Minibinder variants against a stress-response A/B barrel protein

A proline sits at the heart of this site on a stress-response A/B barrel domain-containing protein from Pseudomonadota, in a largely helical stretch that also presents threonine, leucine and several charged side chains. All structures and binding outcomes described here are computed predictions, not measurements.

Target sequence: MFKHIVMWDLRADTPEEKARATQFVKQQFESLRGQVPGLLRIEVGIDSSRVAYACDVVLYSEFDSQAALDGYATHPAHLRVREALGDLRIARHQVDFAADPG

Starting minibinder, 76 residues: SELDAIEDPLEFFARLYAAAKEAYEAGDTKLLSELVEVLAKRSGITPAEIEEFKNDGKAFVEILEMAVDEFRNGRQ

Predicted structure:
């Protein structure tokens, strides 16, 4: 099992814009559930801490193989999410790792 | 098809895109439908996506262009 975890800051000038942006990112990525081969789990968390060093959102995803994770990048459903987000994501931090054998 | 044998992802998508674009410009809807099946086999798209791309060759060509751009220009 492979985990793909990405945190973003989002382009927003007001709290109302940020609230809409975070919900939009959540809706777009979670719509991939059931559409991508080998995608086992997907969830977008929205930061509730509001501390100065917090990112705005986190994508948590799990894939059954490295091949599934590699194929995700160019899968049509994901490409449509990328297109829909445009330039909304302005900072990115990422960790991809193999989960321990269960 | 010959495309199915291509292991390199960028080569696969670049050649599929070129074939789809040519078929679209020629109005060859039968070939376009066959090329959608090639994508479906490689990427495992949903039945709804298969139907959409078979009924909208422009959307199919556009999504392939985006896939090629993803390999050439960046990460997500």

Each variant is made from and compared with the best design so far, called the reference.

E52K reverses the charge of a glutamate in binder helix 3 that forms a salt bridge with target R80. With it in place, predicted binding is weaker than for the reference. No reliable pose emerges, plausibly because lysine turns attraction to the arginine into repulsion.

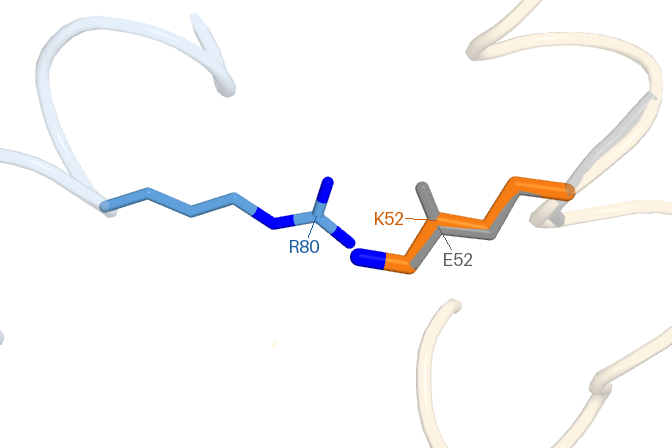
E52K overlaid on the earlier pose near target R80, with the old side chain gray, the new one orange and target residues blue. Only one of the repeated predictions is pictured each time, with dashes for its possible hydrogen bonds; some don't hold up in repeat predictions, and the text doesn't count them.

I63M replaces an isoleucine in binder helix 4 that rests against target P76 and L79. Modelled engagement of the target is reduced. The binder cannot be placed with confidence, which suggests that flexible methionine fits this patch less well than compact isoleucine.

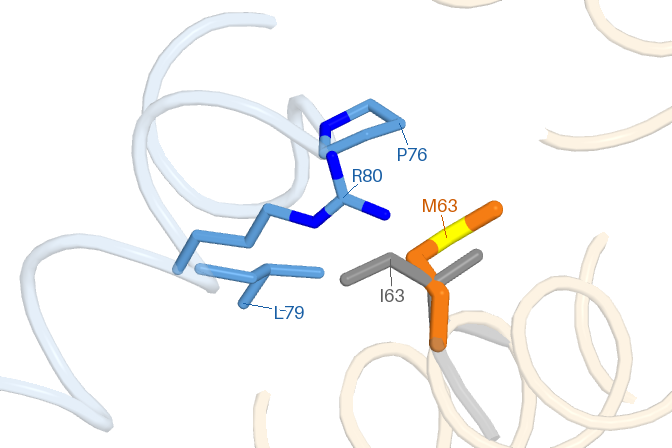
I63M overlaid on the earlier pose, with target P76, L79 and R80.

S43Q lengthens a serine in binder helix 2 whose backbone hydrogen-bonds to target H75. The mutation is predicted to improve binding and joins the reference. Glutamine hydrogen-bonds to target T74 and the H75 backbone while lying against H75, so its longer polar reach probably explains the gain.

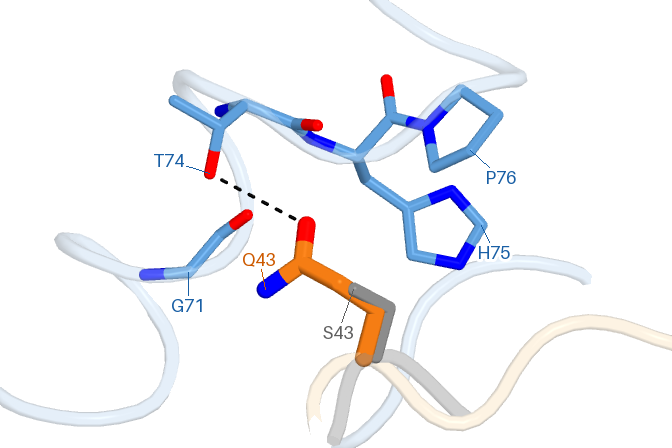
S43Q beside target G71, T74, H75 and P76.

M66Y puts an aromatic ring in binder helix 4, where methionine contacts target L79 and E83. The modelled interaction is severely undermined. There is no dependable pose, and the rigid ring may be too bulky for this space.

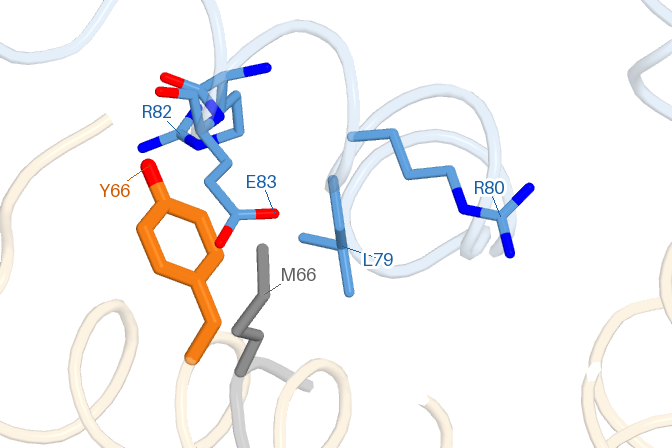
M66Y beside target L79, R80, R82 and E83.

Q43N shortens the binder glutamine that hydrogen-bonds to target T74 and the H75 backbone. Predicted binding is greatly impaired. Asparagine still touches H75 but loses those bonds, and binder E70 loses a contact with target A73. The same amide, one methylene shorter, apparently cannot reach its partners.

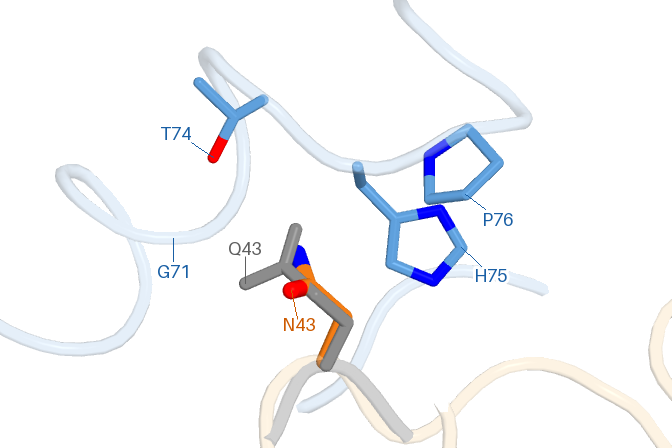
Q43N with target G71, T74, H75 and P76.

I63Q places an amide where the binder's isoleucine meets target P76 and L79. The computed interface is far worse than the reference's. Its geometry is uncertain, but burying a polar group against these nonpolar side chains is likely to be costly.

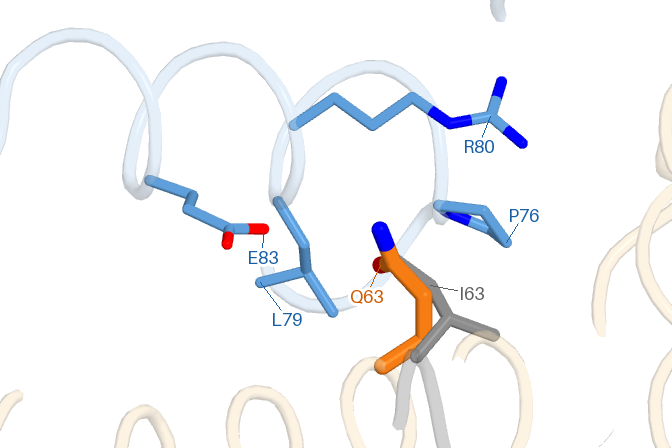
I63Q with target P76, L79, R80 and E83.

M66E swaps the binder methionine lying against target L79 and E83 for an acid. With this mutation, binding is expected to be much weaker. No convincing pose is found, perhaps because glutamate gives up hydrophobic contact and brings negative charge toward E83.

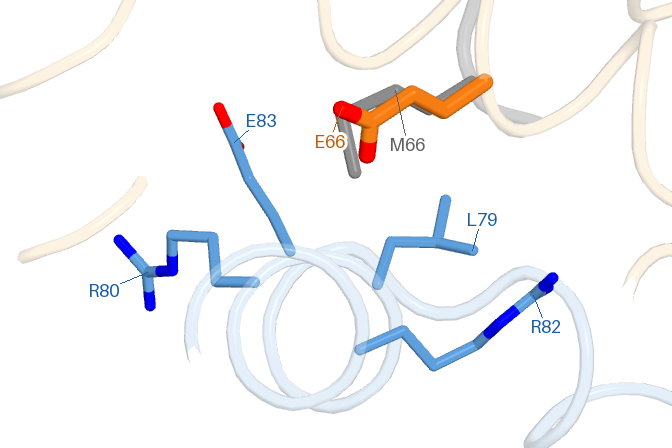
M66E near target L79, R80, R82 and E83.

Q43F exchanges the binder amide bonded to target T74 and H75 for a phenyl ring. Predicted engagement falls sharply. The binder's placement is unresolved, though a bulky side chain that cannot supply those hydrogen bonds is a plausible cause.

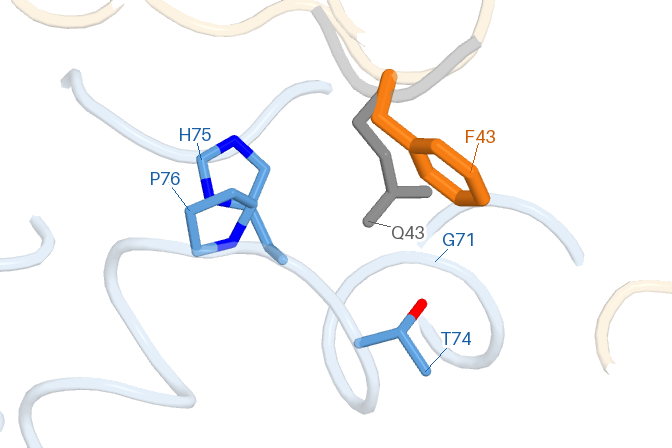
Q43F overlaid on the earlier pose, with target G71, T74, H75 and P76.

F13Y adds a hydroxyl to the ring in binder helix 1 that touches target T74. It is predicted to impair binding. Tyrosine keeps that contact, but binder Q43 loses its bond to the target H75 backbone, and binder E70 no longer meets target A73. Accommodating the hydroxyl may disturb these neighbors.

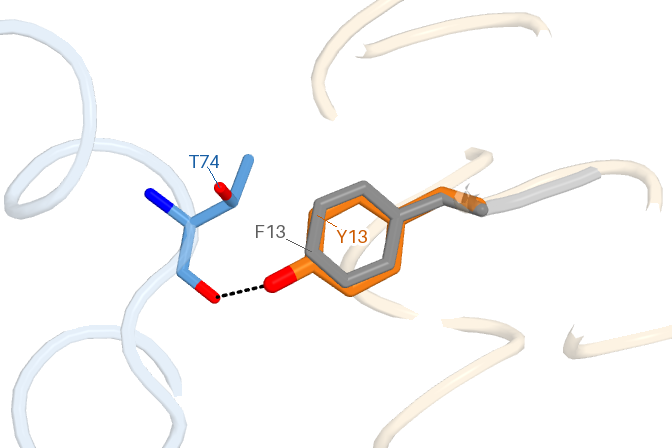
F13Y next to target T74.

I45L moves the branch point of a binder loop residue that sits against target P76. The modelled interaction is reinforced, and I45L is carried forward alongside S43Q. Leucine contacts the same proline, while binder Q76 gains a backbone hydrogen bond to target R82. A better fit is possible, but the contacts do not clearly explain the gain.

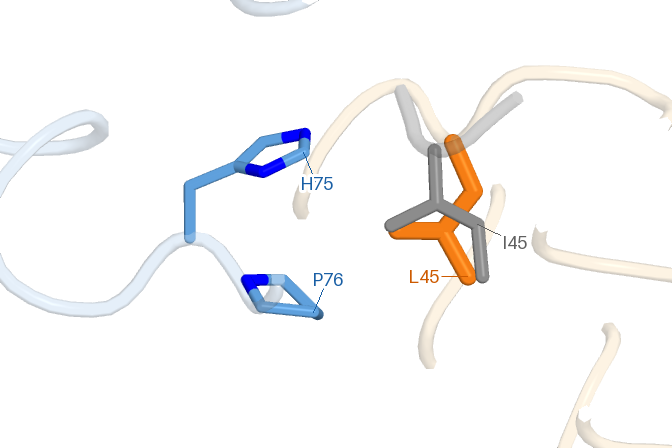
I45L next to target H75 and P76.

I63L makes the same exchange at binder I63, which now touches target P76, L79 and R80. Predicted binding is badly impaired, leaving no trustworthy pose. Since methionine and glutamine also lose ground here, the position seems to need isoleucine's shape as well as its hydrophobicity.

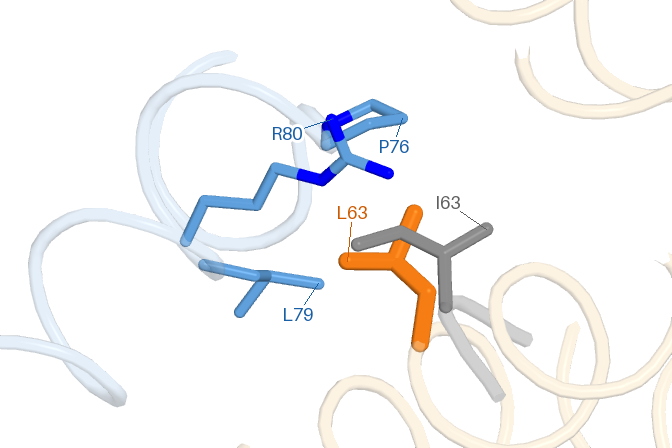
I63L with target P76, L79 and R80.

Q43H substitutes an imidazole for the binder amide that hydrogen-bonds to target T74 and H75. The computed interface is far poorer than the reference's, and the pose is uncertain. Histidine can form hydrogen bonds, but its ring probably cannot position them as glutamine does.

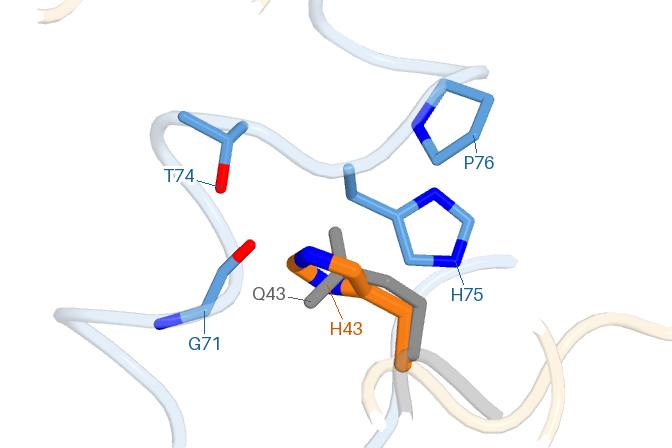
Q43H near target G71, T74, H75 and P76.

Q76N shortens the binder's terminal residue, whose backbone bonds to target R82. With it in place, predicted binding is about the same, and the reference stands. Asparagine makes no persistent target contact, suggesting that the terminal bond contributes little.

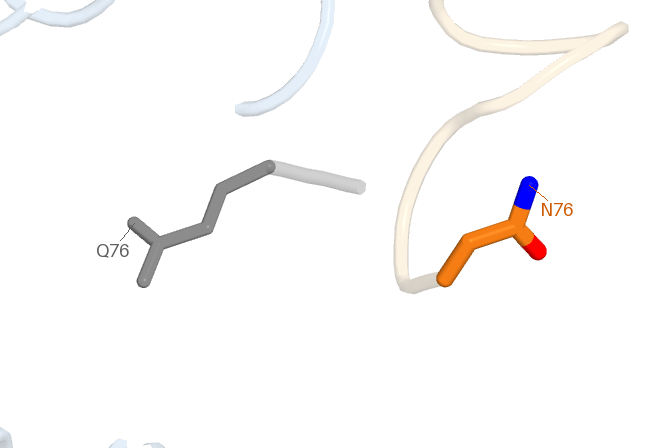
Q76N with the old binder overlaid on the new pose and no target residue near enough to draw.

M66E is tried again, now alongside I45L, replacing the binder methionine that contacts target L79 and E83. Modelled engagement is again greatly reduced. Glutamate still touches L79 but lies close to E83, supporting the idea of charge repulsion. Binder Q76 also loses its bond to target R82.

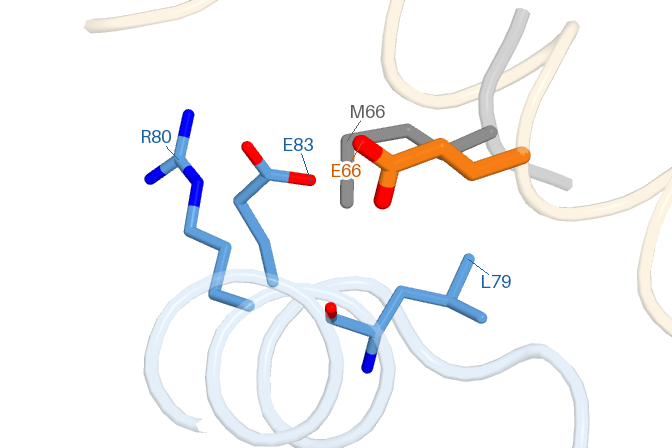
M66E with target L79, R80 and E83.

E49L removes a charge in binder helix 3 that only grazes target Q35, H75 and A77. It makes no appreciable difference to predicted binding and is not kept. Leucine merely brushes target H75, P76, A77 and R80. Binder Q43 gains contact with target P76 and binder G44 a backbone bond to target H75, while binder Q76 loses its bond to target R82. The position appears peripheral.

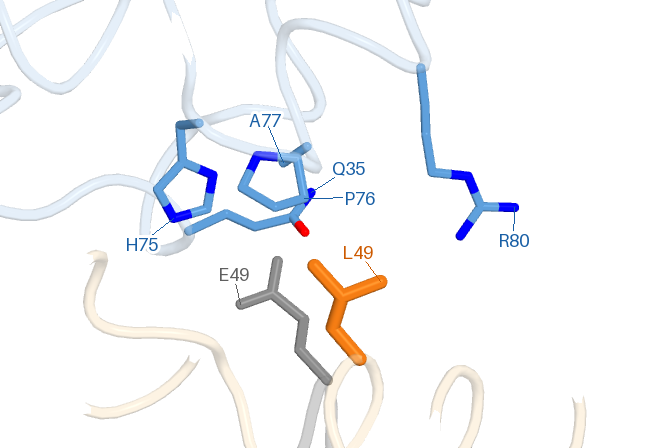
E49L near target Q35, H75, P76, A77 and R80.

E52W puts an indole in place of the binder glutamate paired with target R80. The predicted interaction is undermined. Tryptophan lies against R80, but binder F53 loses contact with that arginine, and a backbone bond to target R82 now comes from binder M66 instead of Q76. Taken with E52K, this suggests that the salt bridge matters.

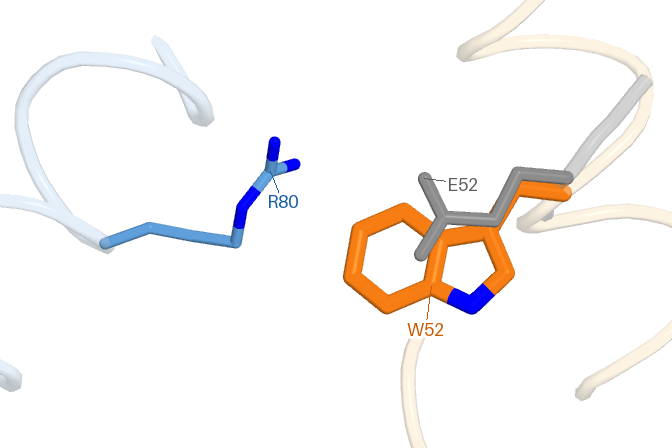
E52W next to target R80.

E70G strips away a side chain in binder helix 4 that touches target T74 and forms a salt bridge with R82. Predicted binding is preserved, and the reference is unchanged. Glycine scarcely reaches R82, so the glutamate probably brings little net benefit.

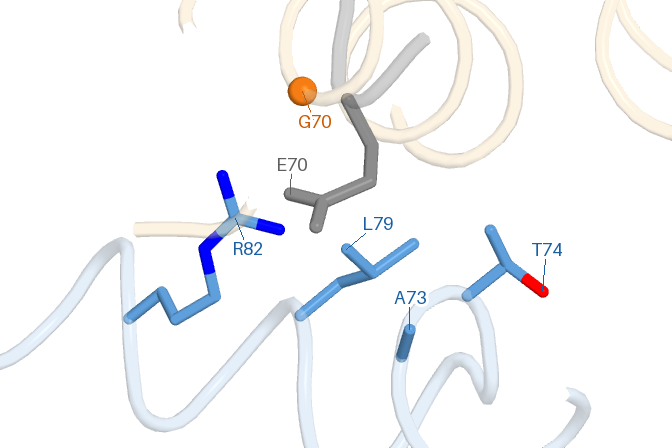
E70G with target A73, T74, L79 and R82.

E70Y replaces that same binder glutamate, the partner of target T74 and R82, with an aromatic residue. The computed interface is better than the reference's, and the mutation is kept. Tyrosine spreads across target A73, T74 and R82, although binder A67 loses contact with T74. Covering this surface seems to be worth more than pairing charges on it.

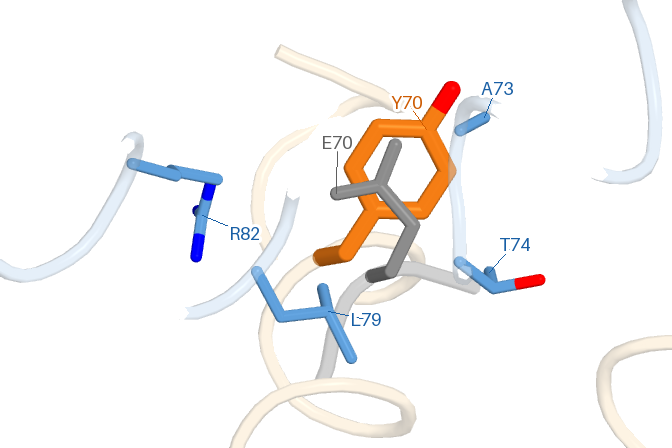
E70Y with target A73, T74, L79 and R82.

The best design overall is S43Q+I45L+E70Y. It is predicted to bind far better than the start, with a confidently modelled interface.

Final sequence: SELDAIEDPLEFFARLYAAAKEAYEAGDTKLLSELVEVLAKRQGLTPAEIEEFKNDGKAFVEILEMAVDYFRNGRQ

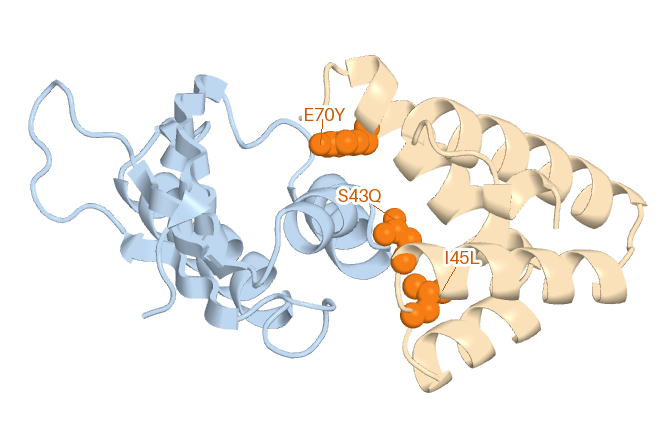
The final complex, with the target pale blue, the binder pale orange and side chains that differ from the start as orange spheres.

The predictions favor a binder that covers target P76 and L79 with closely fitting hydrophobic side chains: leucine at binder position 45, isoleucine at 63 and methionine at 66. Binder F53 also meets the proline, though it is never varied. Branching matters locally, since the same isoleucine-to-leucine exchange is favored at 45 and strongly disfavored at 63.

Around target T74 and H75, they favor glutamine at binder position 43 for its hydrogen-bonding reach, phenylalanine over tyrosine at 13, and tyrosine at 70. Target R80 is best served by glutamate at binder position 52. In the final model, binder F71 also touches target T74 and binder D69 forms a salt bridge with target R82, but neither is tested. Binder positions 49 and 76 tolerate the changes tried.

The changes to avoid in the binder, according to these predictions, are a shorter amide or a ring at 43, even conservative replacements at 63, an acid or a bulky ring at 66 beside target E83, and loss of the negative charge at 52.